# Editing a minibinder against a cyanobacterial adhesin-like protein

The target is a surface-adhesin protein E-like domain-containing protein from Cyanophyceae.

Target sequence: MLQRLYRIVPLPFITLILVSGLEPVSAEETLIDAQCQLYPPINVTANCSVASFIDPAKVEIYNDDRKFWRRVDYYRRGSDRNQITRSLLYENVDCIERKIATLRTIDYSRTGQYSQIKPLKFILPEQQTGAQKNIVSFVCNLQ

Starting binder: MESIFLYAAPEKKGKKFAKLLKKHPEFKAKIYKYSENVVAVLIISKLDYDEAERKLIELLKEAQK

Every structure and outcome here is computed rather than measured, and each effect comes from comparing predicted interfaces.

## Step 1: A8F

With A8F, would the binder hold the target more firmly? No, far less firmly, the prediction says. The binder's A8, on its first strand, rests against the target's C36 and makes a backbone hydrogen bond to the target's N47. With phenylalanine there, no reliable bound arrangement emerges. A large ring probably cannot fit where the chains run this close, so the starting design remains the current lead.

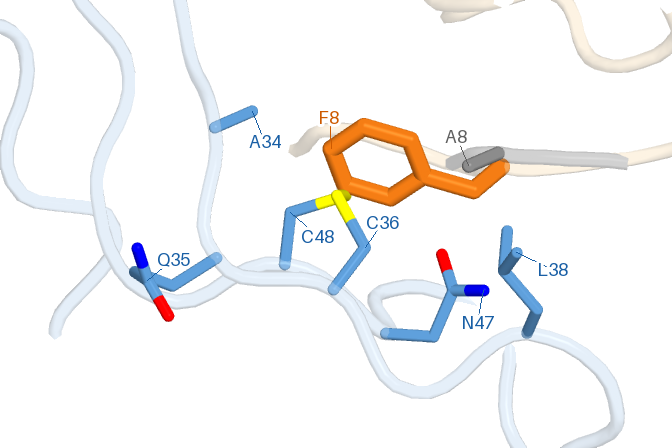
A8F overlaid on the earlier pose near the target's C36 and N47, with the old side chain in gray, the new one in orange and target residues in blue. Throughout, dashed lines are the polar contacts of just the one model drawn; the text counts only contacts that most of the models share.

## Step 2: A40V

Is A40V predicted to make binding tighter, looser or the same? Much looser. The binder's A40 sits on the third strand and only grazes the target's L31. Valine is just a little bigger and usually suits a strand, yet the variant cannot be placed on the target with confidence. Crowding is possible, but so light a contact does not explain so large a loss.

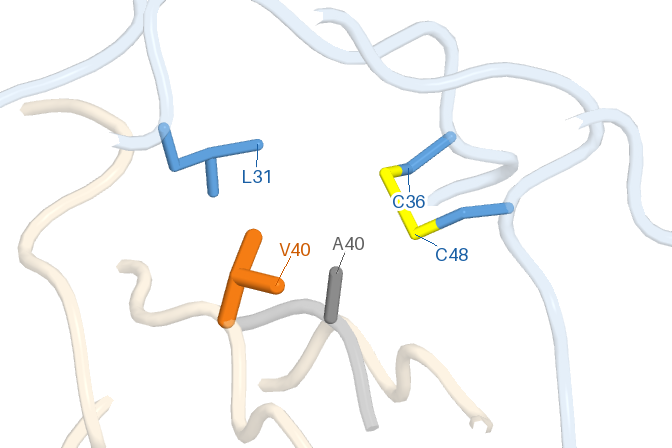
A40V beside the target's L31, C36 and C48.

## Step 3: Y32A and L56E

If the current lead acquires Y32A and L56E, which way does predicted binding move? Sharply downward. On the binder's second strand, Y32 lies against the target's E29, L31 and F53 and hydrogen-bonds to E29. On the second helix, the binder's L56 leans on the target's T45.

One edit removes an aromatic ring, the other puts a charge into a packing contact, and together they leave no dependable pose. Either or both could be responsible.

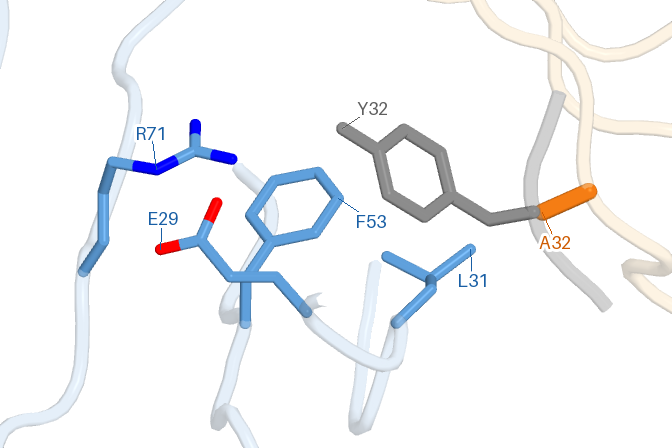
Y32A with the target's E29, L31, F53 and R71.

## Step 4: L6V

Would L6V give the binder a firmer grip? No, the modelled grip is far weaker. The binder's L6 pairs its first-strand backbone with the target's N47 and C48, while its side chain nestles against C48 and Y75. The valine variant has no convincing docked position. Valine is still hydrophobic, but it is shorter and branches next to the backbone, so it may lack the reach or shape this spot needs.

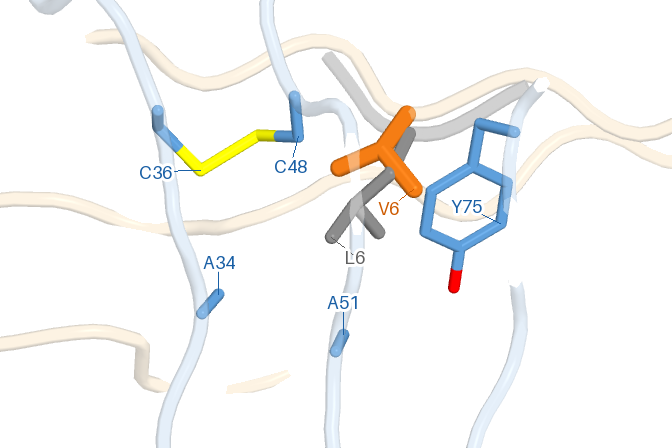
L6V overlaid on the earlier pose, among the target's C48, A51 and Y75.

## Step 5: L56R

What is the verdict on L56R: tighter, looser or unchanged? Looser, by prediction. The binder's L56 packs against the target's T45, whereas arginine hydrogen-bonds to the target's N47 instead. The binder shifts, its F5 leaves the target's A46, and its I57 and L60 both come away from T45. The new bond apparently fails to repay the lost packing, and leucine stays.

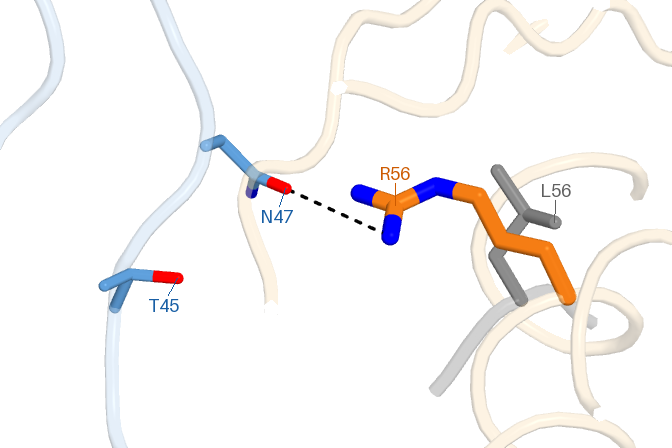
L56R next to the target's T45 and N47.

## Step 6: I4R

Suppose the current lead takes on I4R: where does binding go? Upward, in the prediction. The binder's I4, on the first strand, touches the target's D73 and Y75. Arginine keeps the Y75 contact, forms a salt bridge with D73 and hydrogen-bonds to the backbone of the target's T85.

There are costs. The new charge sits near the target's positive R86, and the binder's Y34 and I57 lose touch with the target's L31 and N43, respectively. Still, a long side chain with a charged tip seems to suit this partly aromatic, partly polar patch. I4R joins the current lead.

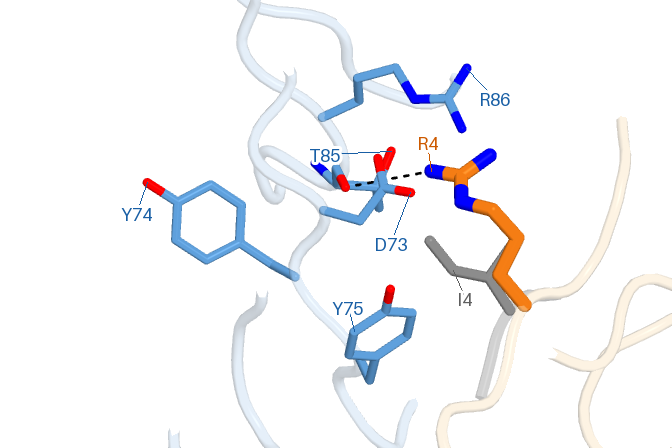
I4R among the target's D73, Y75, T85 and R86.

## Step 7: L42H

Would the binder hold on more firmly with L42H? Yes, it is predicted to. The binder's L42, on the third strand, packs against the target's Y75. Histidine preserves that packing and adds a hydrogen bond to the same tyrosine, while the binder's R4 settles against the target's D73.

Elsewhere, the binder's F5 loses the target's A46, and its L56 and I57 lose T45. The likely advantage is a polar ring that engages both sides of tyrosine's chemistry, aromatic and hydrogen-bonding. L42H is carried forward alongside I4R.

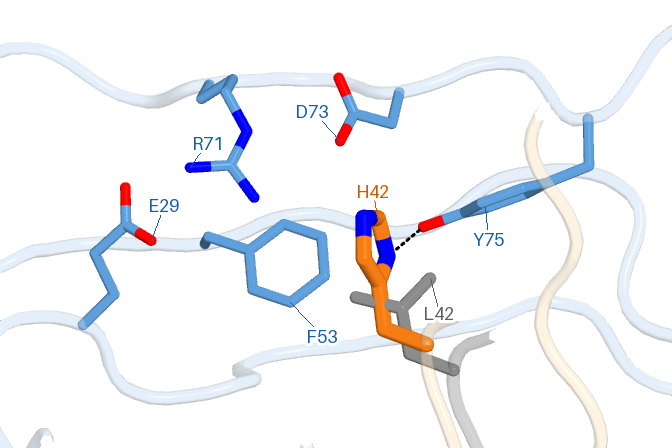
L42H with the target's Y75 and nearby D73.

## Step 8: L6K

Does L6K come out tighter, looser or about level? Far looser, as computed. In the current lead, the binder's L6 still bonds to the backbone of the target's C48 and packs against C48 and Y75. Lysine yields no trustworthy complex. It has the length that valine lacks, but it would probably bury a positive charge in largely nonpolar surroundings.

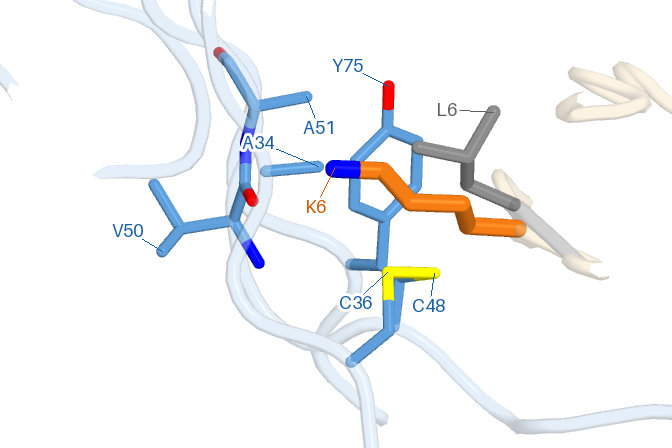
L6K overlaid on the earlier pose, near the target's C48, A51 and Y75.

## Step 9: A9E and A40V

Give the current lead both A9E and A40V, and which way is binding expected to move? Steeply down. The binder's first-strand A9 touches the target's T45, and glutamate keeps that contact while adding a hydrogen bond. At binder position 40, valine brushes the target's L31, C36 and C48, where alanine brushes only L31.

These contacts do not account for the drop. A40V is the stronger suspect, since it does comparable damage alone in step 2, but the effect of A9E by itself is unknown.

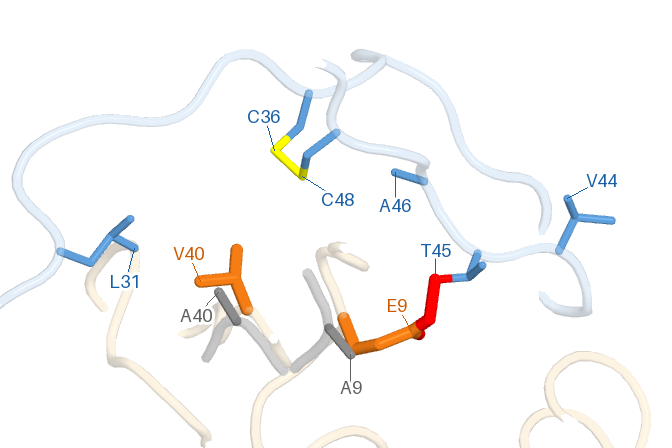
A9E and A40V with the target's T45, L31, C36 and C48.

## Step 10: S3N

Would S3N strengthen the binder's hold? No, the predicted hold is about as firm as before. The binder's S3, early in the first strand, has no lasting contact with the target. Asparagine reaches far enough to hydrogen-bond to the target's R110, but the binder's R4 stops packing against the target's D73. The gain and loss may cancel, and the current lead is unchanged.

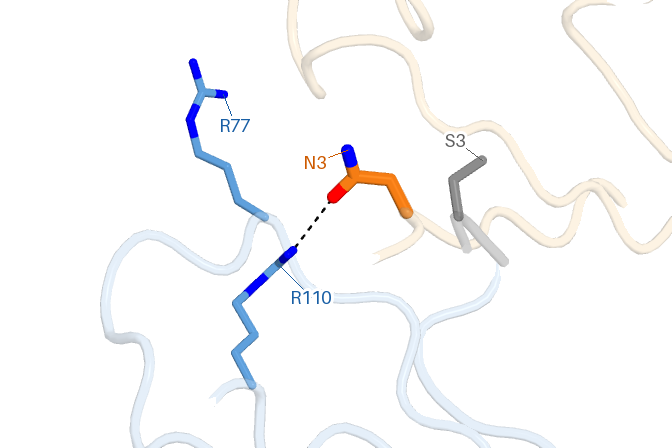
S3N near the target's R77 and R110.

## Step 11: L6P

How does L6P fare: tighter, looser or the same? Much looser in the model, with no credible bound pose. The binder's L6 meets the target's C48 through both backbone and side chain, and also packs against the target's Y75. Proline has no backbone NH to donate and tends to kink strands, so it likely spoils the strand pairing as well as the packing.

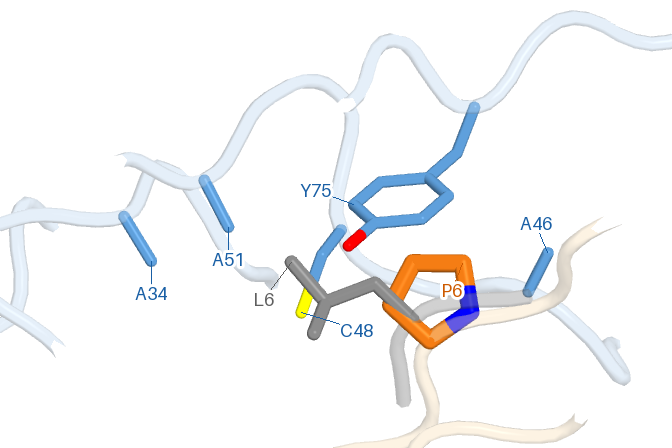
L6P with the target's C48, A51 and Y75.

## Step 12: P10K

If P10K enters the current lead, which direction does predicted binding take? Neither; it stays roughly flat. The binder's P10, further along the first strand, only skims the target's N43 and V44, and lysine finds no steady partner at all. Little seems to be lost or gained, and the edit is not kept.

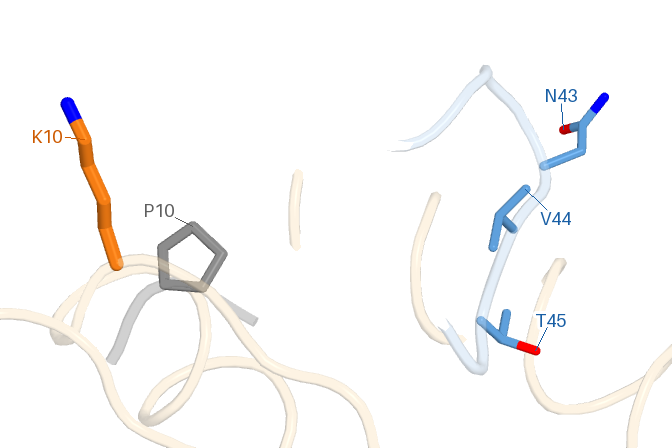
P10K beside the target's N43, V44 and T45.

## Step 13: M1Y

Does M1Y help the binder cling more firmly? No, its computed grip is much the same. The binder's M1, in the loop at the start of the chain, makes glancing contact with the target's R110. Tyrosine packs against that arginine, as aromatic rings often do, while the binder's Y34 loses the target's L38. A contact at a potentially mobile chain end may be worth little, and methionine stays.

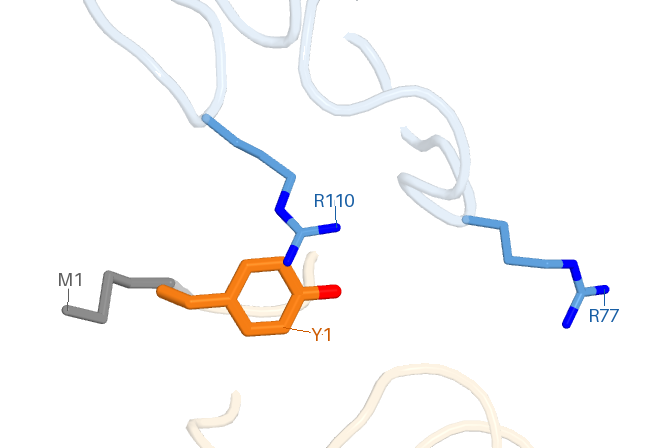
M1Y near the target's R110 and R77.

## Step 14: L6M

Tighter, looser or the same with L6M? About the same, as predicted. Methionine retains leucine's backbone pairing with the target's C48 and its packing on C48 and Y75. It also pairs with the target's N47 and reaches A51 and F53. The pose shifts, restoring the binder's F5 to the target's A46 and its L56 and I57 to T45, while the binder's R4 loses its packing on the target's D73.

Unlike valine, lysine or proline, methionine combines reach, a nonpolar side chain and an ordinary backbone, which probably explains why it is tolerated. The extra contacts bring no clear benefit, so the current lead keeps leucine.

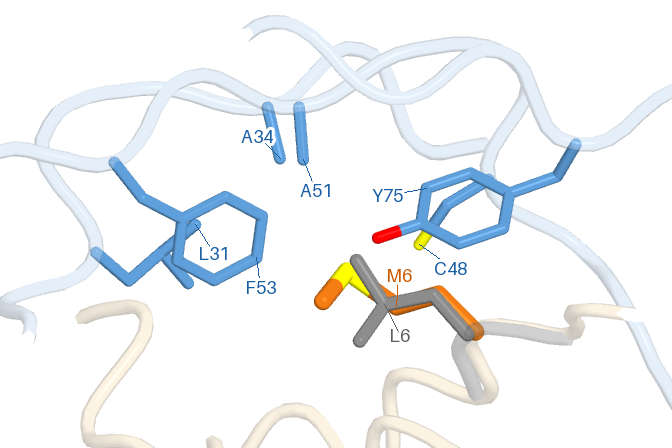
L6M among the target's C48, A51, F53 and Y75.

## Step 15: K19I

Were the current lead to pick up K19I, where would binding head? Essentially nowhere, according to the prediction. Binder position 19 is on the first helix, and neither lysine nor isoleucine makes a steady target contact there. The binder's F5 regains the target's A46, and its L56 and I57 regain T45, with no obvious link to the edit. K19I is left behind.

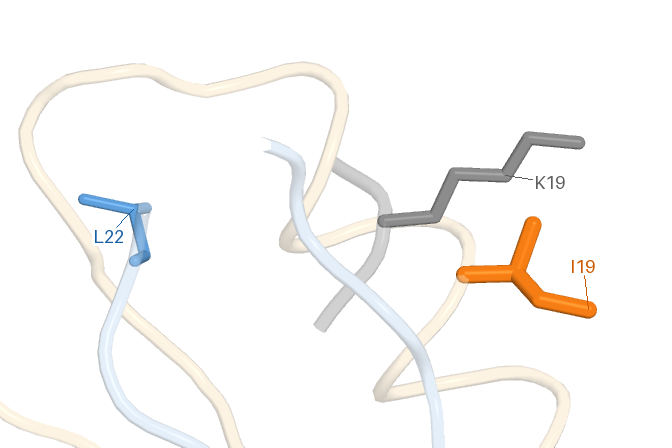
K19I with the target's L22.

## Step 16: S3N and Y34A

Would S3N and Y34A together make for a firmer hold? Yes, the modelled hold is firmer. The binder's N3 again hydrogen-bonds to the target's R110, which serine does not reach. On the second strand, the binder's Y34 packs against the target's L31, A34, C36 and L38 and bonds to the backbone of that target alanine. Its small replacement only grazes L31.

Other contacts rearrange. The target's Y39 now packs against the binder's Y7 and I57 and hydrogen-bonds to the binder's E53. Meanwhile, the binder's R4 and A8 stop packing on the target's D73 and C36, respectively.

Since S3N alone changes little in step 10, the gain appears to need Y34A, whether by itself or in combination. Removing the bulky ring may let the target's Y39 loop settle against the binder. Both edits enter the current lead.

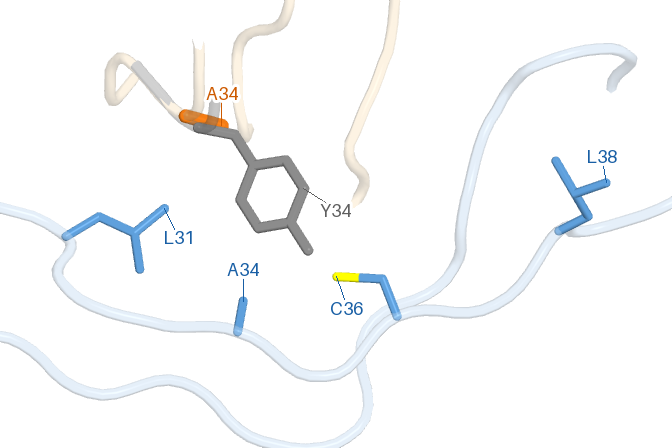
Y34A facing the target's L31, A34, C36 and L38.

## Step 17: A8E

And the call on A8E: tighter, looser or no different? Far looser, by prediction. The binder's A8 now pairs its backbone with the target's A46, and glutamate leaves the complex without a reliable pose. Phenylalanine and glutamate have little in common except that both are much larger than alanine, so limited room is the simplest explanation for both results. Charge may add to the trouble here, and the edit is dropped.

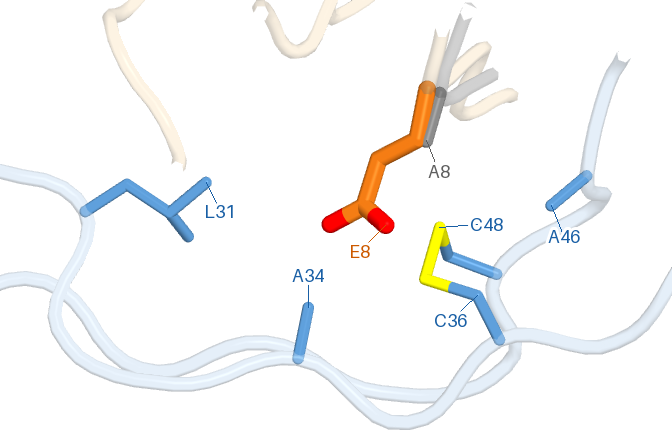
A8E overlaid on the earlier pose, near the target's C36, A46 and C48.

## The resulting design

The best design overall comes from step 16 and carries S3N, I4R, Y34A and L42H. Its predicted binding is far better than that of the starting design, and its interface is modelled with confidence.

Final binder: MENRFLYAAPEKKGKKFAKLLKKHPEFKAKIYKASENVVAVHIISKLDYDEAERKLIELLKEAQK

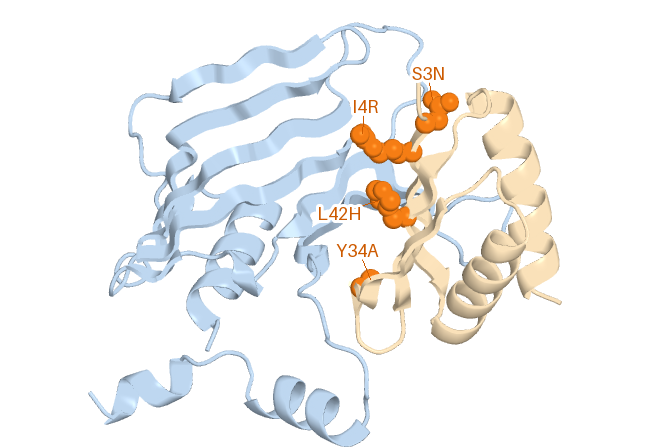
The whole final complex, with the target in pale blue, the binder in pale orange and the side chains that differ from the start as orange spheres.

## What this target wants

The predictions favor a binder whose first strand pairs with the target's backbone at A46 and C48. Binder position 6 needs a nonpolar side chain with reach, leucine or methionine, to pack against the target's C48 and Y75. Positions 8 and 40 do best as alanine among the residues tried.

Around the target's Y75, the predictions favor side chains that both pack and hydrogen-bond. The binder's H42 does both with Y75 itself. Its R4 lies against Y75 and R86 and bonds to the T85 backbone, although the earlier salt bridge to D73 is not evident in the final model.

On the second strand, the binder's Y32 covers the target's L31 and F53, though its contribution is never isolated. Alanine is favored at binder position 34, at least alongside N3. The second helix supplies hydrophobic contact, with I57 and L60 against the target's loop at Y39, I42 and T45. It also supplies acidic partners, D50 for the target's R77 and E53 for its Y39.

The predictions argue against extra bulk at binder positions 8 and 40, against valine, lysine or proline at 6, and against arginine at 56. Lone edits at 1, 3, 10 and 19 make little difference, and an added contact is no guarantee of tighter predicted binding.